# Antibody mutations at the surface of MCON_1367

The target is MCON_1367, an archaeal protein of the UPF0235 family. The site addressed here combines helices with neighbouring loops, offering charged side chains, hydrophobic ones and accessible backbone.

Target sequence: MDYAEALDSHPLGCIIRFEVVPGSSRLAVPSGFNPWRRSLEARLTEKPSRGRANRQLVEELARILGVDESGIEVIKGEKSGRKLLLVKGIEKDRAVLILKPLLDQ

Starting antibody Fv: VH: QVQLVQSGAEVKKPGASVKVSCKASGYTSTNYVMNWVRQATGQGLEWMGWIFFDSGRTGYAQKFQGRVTMTRNTSISTAYMELSSLRSEDTAVYYCARNLLATINSGMTYWGQGTTVTVSS VL: QSVLTQPPSVSAAPGQKVTISCSGSSSNIGNGLVSWYQQLPGTAPKLLIYDNSKRASGIPDRFSGSKSGTSATLGITGLQTGDEADYYCGTVDYRSGQNFVFGGGTKLTVL

Predicted structure:
Amino acid sequence: MDYAEALDSHPLGCIIRFEVVPGSSRLAVPSGFNPWRRSLEARLTEKPSRGRANRQLVEELARILGVDESGIEVIKGEKSGRKLLLVKGIEKDRAVLILKPLLDQ
Amino acid sequence: QVQLVQSGAEVKKPGASVKVSCKASGYTSTNYVMNWVRQATGQGLEWMGWIFFDSGRTGYAQKFQGRVTMTRNTSISTAYMELSSLRSEDTAVYYCARNLLATINSGMTYWGQGTTVTVSS
Amino acid sequence: QSVLTQPPSVSAAPGQKVTISCSGSSSNIGNGLVSWYQQLPGTAPKLLIYDNSKRASGIPDRFSGSKSGTSATLGITGLQTGDEADYYCGTVDYRSGQNFVFGGGTKLTVL
Repeated sequence: MDYAEALDSHPLGCIIRFEVVPGSSRLAVPSGFNPWRRSLEARLTEKPSRGRANRQLVEELARILGVDESGIEVIKGEKSGRKLLLVKGIEKDRAVLILKPLLDQ
Repeated sequence: QVQLVQSGAEVKKPGASVKVSCKASGYTSTNYVMNWVRQATGQGLEWMGWIFFDSGRTGYAQKFQGRVTMTRNTSISTAYMELSSLRSEDTAVYYCARNLLATINSGMTYWGQGTTVTVSS
Repeated sequence: QSVLTQPPSVSAAPGQKVTISCSGSSSNIGNGLVSWYQQLPGTAPKLLIYDNSKRASGIPDRFSGSKSGTSATLGITGLQTGDEADYYCGTVDYRSGQNFVFGGGTKLTVL
């Protein structure tokens, strides 16, 4: 699986495409890869209202990548299940290196 | 070129607190991870914790939980480590160390010169 | 006691090769990124290797790093007397809430 297809380079770091399922019974970030949409998948336990699901996604991604959550921003799809997240301070290849073991399981 | 300059040596009595500073110069991005690492004489390196310089969020080694506080002042590019309830076994050289990348799982590239803290009665 | 195990000492003659092992578990070396540090007497540590096998800027290619399973290895070829130092491995331990951990250190003597 070429999980790198879900990521794009950015001058400040990288962009990651996500498809999210809020209000799930369990938390999983990432939970999979969608090759058709070239997106990572995530299951969130928070509900979509008041930005709770977005905050949970940002917090979990920051934890997994070991970056400051203040450096992660939802730049598109704030109210959508399809989101673009800007991750500052690490390049695409490093993000893929960190995420790949989680997705290969 | 990033340089980390630490505050001077400290002599403290048991039960006191110490606060070590670490000033960054050269390059002033706030999106980085600062670690604190100590080393007693003839001993190995002991990681104490990290701070994300931009947000101030911290992670501490369990051994120091409740005794250590890491802070920073972004306007003067300075990180701080405060250790309370000092004991003789806290006598060590204390280092600040900045990671290569803006992530906790990269190597520690830039090191301060070390600050000797001596705890004696 | 460190969760990362290194031999306390190793030795070899100038020009020879030495390896220094670092043994851990799936929660640290197995899923993490290993870094290696050199500490010359009386100085702060210096980064040699990061991301398991990448040399830091200015580090000669006679230093190499590798990882297999839950073990990591630092290799040093063409030993020089100036390589006499303490060497530490380190990585994030994901079972401890992402704490960083160092190995106990290995003293390299160049005879």

The prefixes H: and L: mark the antibody's heavy and light chains, and unprefixed residues belong to the target. Numbering is sequential along each chain. All structures and binding effects are computed, not measured.

## 1. H:Ser55Asn

In CDR-H2, H:Ser55 hydrogen-bonds to Asp68 through its backbone and its side chain. Will the target be bound less tightly after H:Ser55Asn?

Prediction: Yes, far less tightly. The antibody can no longer be placed reliably, so its contacts are unknown. The short hydroxyl probably meets Asp68 in a geometry that the larger amide cannot copy. The starting design remains the running best.

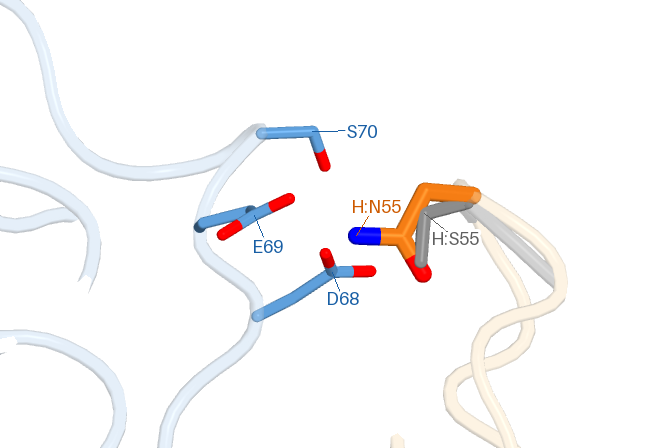
H:Ser55Asn overlaid on the earlier pose, with the old side chain gray, the new one orange, and target Asp68, Glu69 and Ser70 blue. The close-ups each come from a single predicted structure, whose polar contacts are dashed; the text goes by what most predictions agree on, which may be fewer bonds.

## 2. H:Ala102Pro

H:Ala102, in CDR-H3, rests against Gly89 in a target loop. What's the likely effect of H:Ala102Pro?

Prediction: Likely a gain in binding. Proline touches Ile90 as well as Gly89, although H:Arg57 loses its salt bridge to Glu69. The ring may add packing while stiffening CDR-H3. This design becomes the running best.

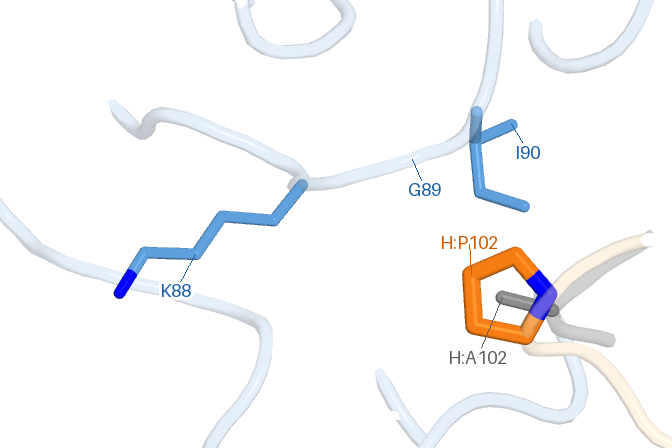
H:Ala102Pro beside target Lys88, Gly89 and Ile90.

## 3. H:Thr109Gly

H:Thr109, further along CDR-H3, has no lasting contact with the target. Does the H:Thr109Gly variant bind less or more avidly than the running best?

Prediction: About equally avidly. Glycine makes no lasting contact either, and the salt bridge from H:Arg57 to Glu69 returns without evident benefit. Threonine stays.

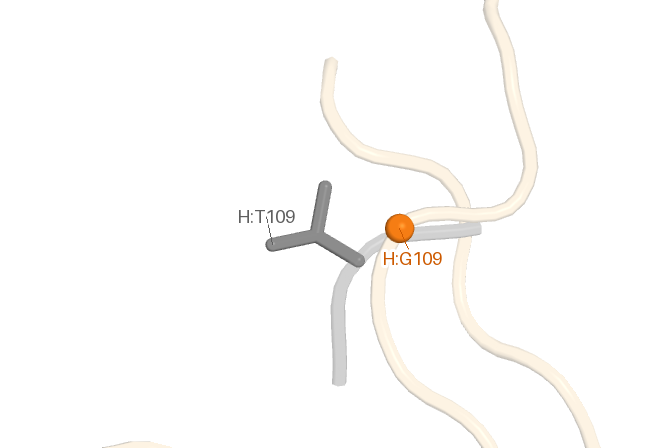
H:Thr109Gly, with no target residue near enough to show.

## 4. L:Leu33Ile

L:Leu33, in CDR-L1, only grazes the helical residues Arg94 and Leu97. Does L:Leu33Ile push affinity up or down?

Prediction: Neither direction, it seems. Isoleucine settles against Leu97, and H:Arg57 again pairs with Glu69. These equally sized hydrophobic side chains probably serve much the same purpose here. The mutation is not kept.

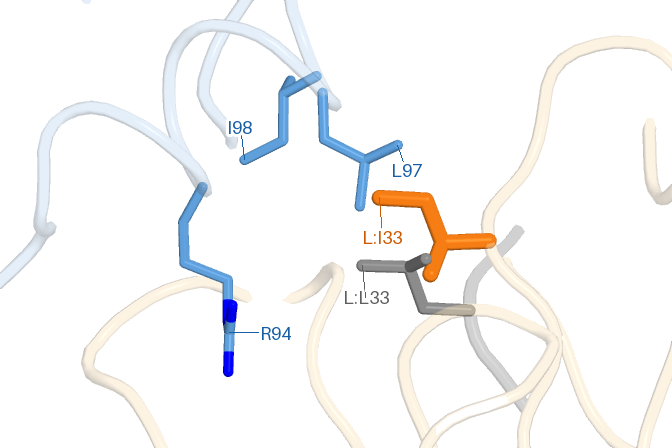
L:Leu33Ile near target Arg94, Leu97 and Ile98.

## 5. H:Phe52Lys

The ring of H:Phe52, in CDR-H2, lies against Val67 and Asp68. Verdict on H:Phe52Lys?

Prediction: Strongly detrimental, with no dependable model of the complex. Lysine might seem a natural partner for Asp68, but this loop apparently prefers a broad aromatic face to a flexible, charged chain. Phenylalanine stays.

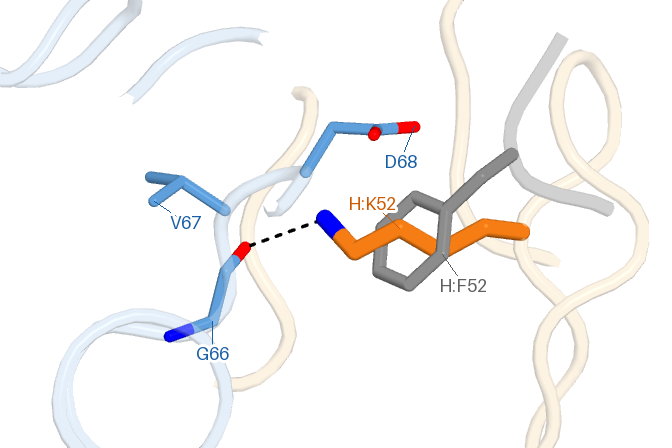
H:Phe52Lys with target Gly66, Val67 and Asp68.

## 6. H:Leu101Phe

H:Leu101, in CDR-H3, leans on Arg94. Will the target be bound less tightly after H:Leu101Phe?

Prediction: No, more tightly. Phenylalanine also rests on Arg94, and an aromatic ring may suit arginine's flat, positive group better than leucine does. Elsewhere, H:Arg57 gains packing and a salt bridge with Glu69, while L:Asp51 meets Leu97. The mutation joins H:Pro102 in the running best.

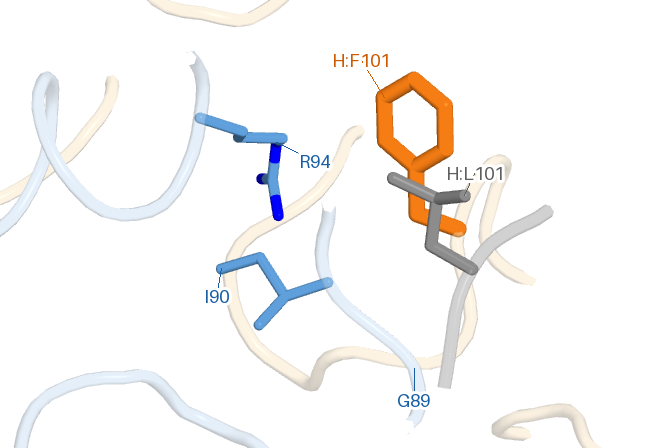
H:Leu101Phe beside target Gly89, Ile90 and Arg94.

## 7. H:Pro102Ala

With phenylalanine as its neighbour, H:Pro102 sits against Gly89. What's the likely effect of reverting it by H:Pro102Ala?

Prediction: Likely a loss in binding. Alanine only brushes Gly66, Val67 and Gly89. As in design 2, proline's fuller contact with the Gly89 loop seems useful in this background, and it is retained.

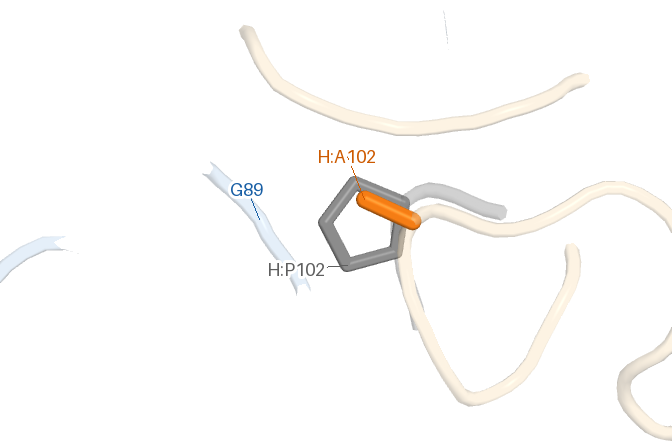
H:Pro102Ala next to target Gly89.

## 8. L:Gln98Val

L:Gln98, in CDR-L3, hydrogen-bonds to the backbone of Arg63 in a target helix. Does the L:Gln98Val variant bind less or more avidly than the running best?

Prediction: More avidly. Valine nestles against Arg63, and the backbone of L:Tyr94 gains a hydrogen bond to that residue. H:Pro102 loses its packing against Gly89, and H:Asn105 its bond to the Leu65 backbone. The compact side chain may seat CDR-L3 well enough to outweigh these losses. The mutation is carried forward.

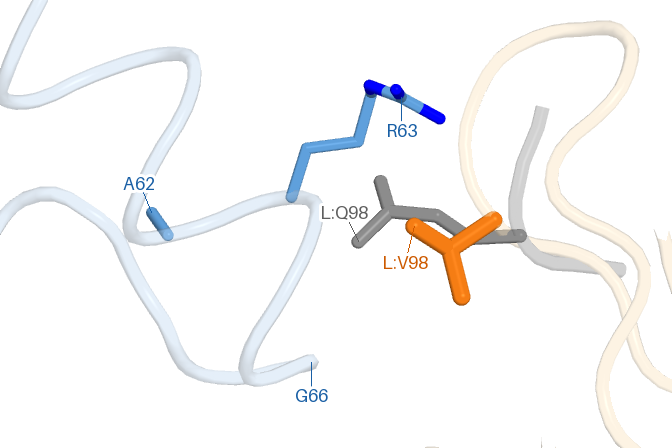
L:Gln98Val with target Ala62, Arg63 and Gly66.

## 9. H:Pro102Ala

In the new running best, H:Pro102 lightly touches Val67, Gly89 and Ile90. Does H:Pro102Ala push affinity up or down here?

Prediction: Neither direction, it seems. Alanine skims Gly66 and Gly89. Unlike in design 7, proline has little packing to give up, which suggests that its value depends on the rest of the interface. The running best keeps proline.

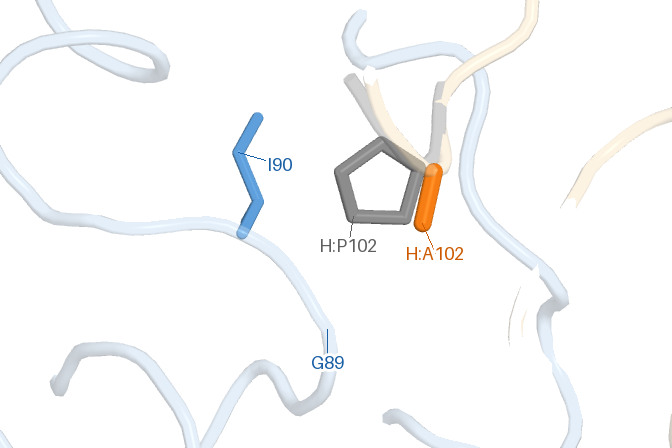
H:Pro102Ala near target Gly89 and Ile90.

## 10. H:Thr109Gly

H:Thr109 still has no persistent contact with the target. Verdict on H:Thr109Gly, now alongside H:Phe101 and L:Val98?

Prediction: Detrimental. Glycine also makes no persistent contact, so the contacts do not explain the loss. Extra loop flexibility could play a part, though the same mutation is neutral in design 3. Threonine is retained.

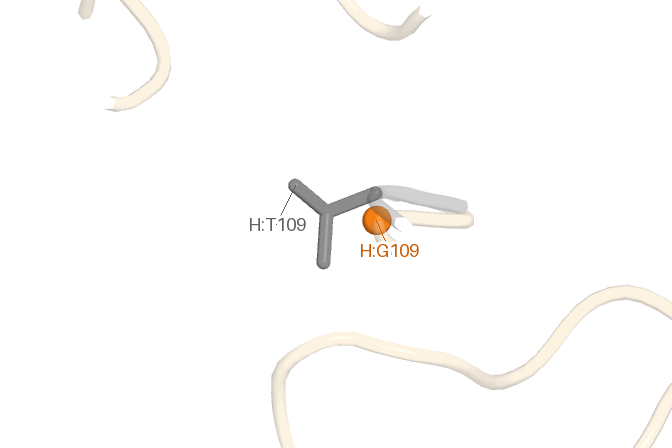
H:Thr109Gly, with no target residue close enough to draw.

## 11. H:Thr103Leu

H:Thr103, in CDR-H3, hydrogen-bonds to the backbone of Leu65 and Gly66 and rests against Ile90. Will the target be bound less tightly after H:Thr103Leu?

Prediction: Yes, far less tightly. Leucine contacts Val67, Ile90 and Arg94, and L:Leu33 reaches Ile98, but the hydroxyl's bonds are gone. Added hydrophobic contact probably cannot repay leaving polar backbone without a partner. The mutation is dropped.

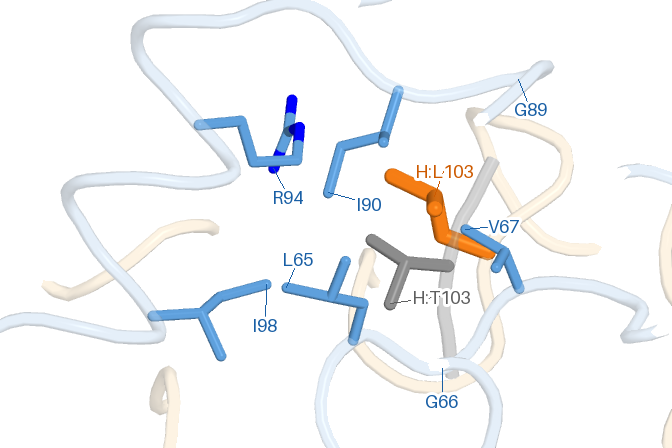
H:Thr103Leu among target Leu65, Gly66, Val67, Ile90 and Arg94.

## 12. H:Phe101Trp

H:Phe101 lies against Arg94. What's the likely effect of H:Phe101Trp?

Prediction: Likely no real change. Tryptophan keeps the Arg94 contact, and H:Pro102 returns to Gly89. Either aromatic side chain seems to suit the arginine, with nothing gained from the larger one. Phenylalanine stays.

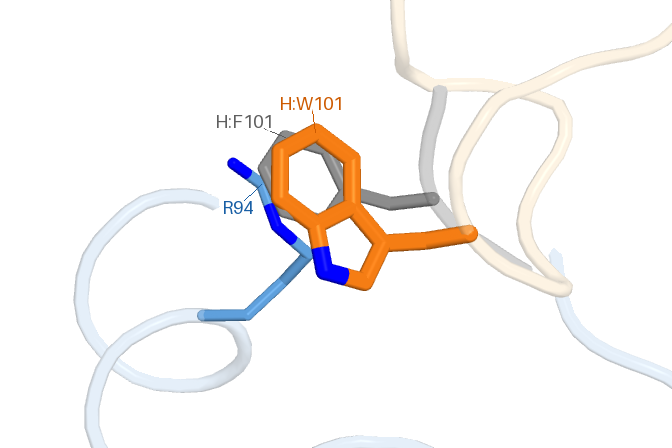
H:Phe101Trp beside target Arg94.

## 13. H:Thr103Ser

H:Thr103 combines bonds to the Leu65 and Gly66 backbone with packing against Ile90. Does the H:Thr103Ser variant bind less or more avidly than the running best?

Prediction: Less avidly. Serine bonds to Arg94 instead and gives up Ile90. H:Asn105 gains bonds to Arg94 and the Leu65 backbone, and H:Pro102 meets Gly89, without making up the difference. Threonine's methyl group probably both supplies packing and aims the hydroxyl at the backbone. The running best is unchanged.

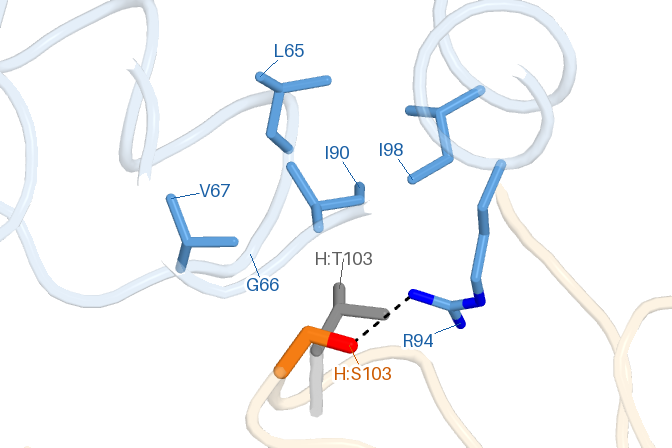
H:Thr103Ser with target Leu65, Gly66, Ile90 and Arg94.

## 14. H:Ile104Pro

H:Ile104, in CDR-H3, presses against Gly66, and their backbones share a hydrogen bond. Does H:Ile104Pro push affinity up or down?

Prediction: Down, by a wide margin, and no trustworthy pose emerges. Proline lacks the backbone amide hydrogen and restricts the chain's shape, so it probably disrupts the pairing with Gly66. Isoleucine stays.

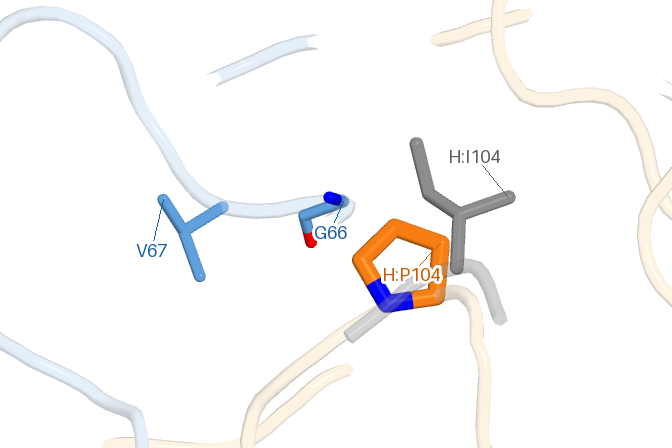
H:Ile104Pro next to target Gly66 and Val67.

## 15. L:Tyr94Leu

L:Tyr94, in CDR-L3, bonds to Arg63 through its backbone, while its side chain touches Ile64 and hydrogen-bonds to that residue's backbone. Verdict on L:Tyr94Leu?

Prediction: Neutral. Leucine preserves the bond to Arg63 but loses the Ile64 contacts, while H:Pro102 regains Gly89. The tyrosine side chain may contribute little, or its loss may be offset. The mutation is not adopted.

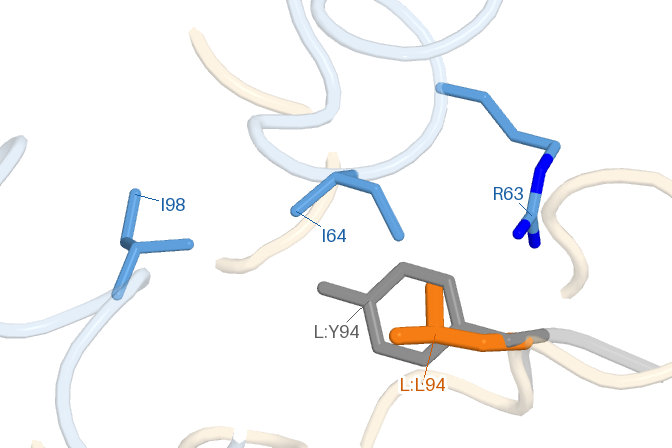
L:Tyr94Leu near target Arg63, Ile64 and Ile98.

## 16. H:Thr103Phe

H:Thr103 sits against Ile90, its hydroxyl engaging the backbone of Leu65 and Gly66. Will the target be bound less tightly after H:Thr103Phe?

Prediction: Yes, much less tightly. The ring contacts Val67, Ile90 and Arg94 but, like leucine, cannot replace the hydrogen bonds. H:Pro102 and L:Leu33 gain packing, yet L:Asp51 leaves Leu97, L:Tyr94 loses its bond to Arg63, and L:Lys54 nears the likewise positive Arg94. The bulk may therefore shift the light chain too. Threonine stays.

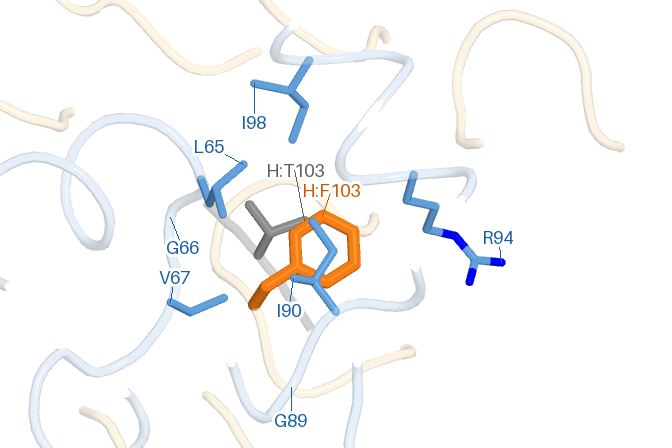
H:Thr103Phe among target Leu65, Gly66, Val67, Ile90 and Arg94.

## 17. H:Asn105Leu

H:Asn105, in CDR-H3, makes only glancing contact with Arg94 and Ile98. What's the likely effect of H:Asn105Leu?

Prediction: Likely a loss in binding. Leucine reaches Leu65 and Ile98, and H:Phe52 and H:Ser55 gain contacts. However, Asp68 loses its salt bridge with H:Arg57 and lies near the negative H:Asp54, while L:Asn31 leaves Leu102 and L:Tyr94 loses its Arg63 bond. Local packing seems to come at the expense of the wider fit. Asparagine is retained.

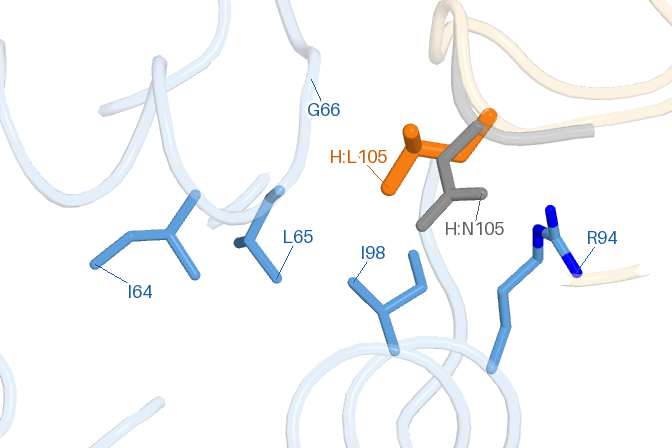
H:Asn105Leu with target Leu65, Arg94 and Ile98.

## 18. H:Pro102Trp

H:Pro102 just brushes Val67, Gly89 and Ile90. Does the H:Pro102Trp variant bind less or more avidly than the running best?

Prediction: Far less avidly. Tryptophan lies against Lys88 and Gly89, and H:Asn105 bonds to the Leu65 backbone. These gains do not explain the loss, but since alanine and proline both fit, the large ring may strain the loop. Proline stays.

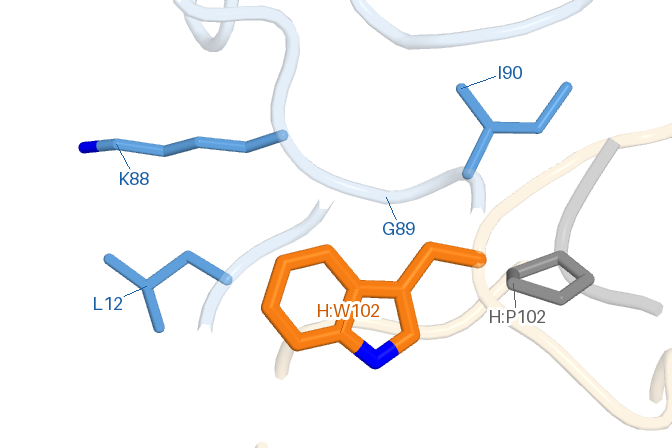
H:Pro102Trp beside target Leu12, Lys88, Gly89 and Ile90.

## Which design comes out best?

Design 8, carrying H:Leu101Phe, H:Ala102Pro and L:Gln98Val, is predicted to bind far better than the start, and its interface is modelled with confidence.

Final sequence: VH: QVQLVQSGAEVKKPGASVKVSCKASGYTSTNYVMNWVRQATGQGLEWMGWIFFDSGRTGYAQKFQGRVTMTRNTSISTAYMELSSLRSEDTAVYYCARNLFPTINSGMTYWGQGTTVTVSS VL: QSVLTQPPSVSAAPGQKVTISCSGSSSNIGNGLVSWYQQLPGTAPKLLIYDNSKRASGIPDRFSGSKSGTSATLGITGLQTGDEADYYCGTVDYRSGVNFVFGGGTKLTVL

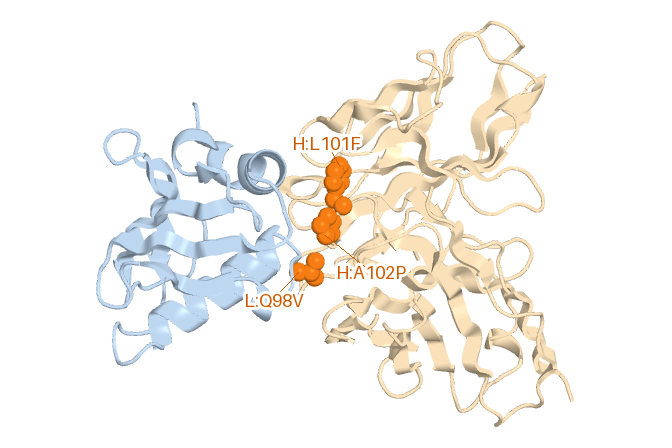
The final complex, with the target pale blue, the antibody pale orange and the side chains that differ from the start as orange spheres.

## What does this target want from a binder?

The predictions favor a CDR-H3 that pairs with the target's backbone at Leu65 and Gly66. H:Thr103 outperforms every replacement tried, apparently by combining a hydroxyl with compact packing against Ile90, while H:Ile104 supplies a backbone able to bond to Gly66. Alongside, Val67 and Asp68 are best served by aromatic H:Phe52 and small, polar H:Ser55, with H:Arg57 offering positive charge.

At Arg94, the models favor phenylalanine or tryptophan at H:101, with a salt bridge from L:Asp51. At Arg63, they prefer valine to glutamine at L:98, accompanied by hydrogen bonds from the CDR-L3 backbone. There is latitude for leucine or isoleucine at L:33 and for tyrosine or leucine at L:94. H:102 is best kept small, with proline matching or beating alanine depending on the background.

The predictions argue against bulk at H:102 or H:103, proline at H:104, lysine at H:52, asparagine at H:55, leucine at H:105 and, in the final background, glycine at H:109. Above all, they disfavor trading the hydrogen bonds around Gly66 for extra hydrophobic contact.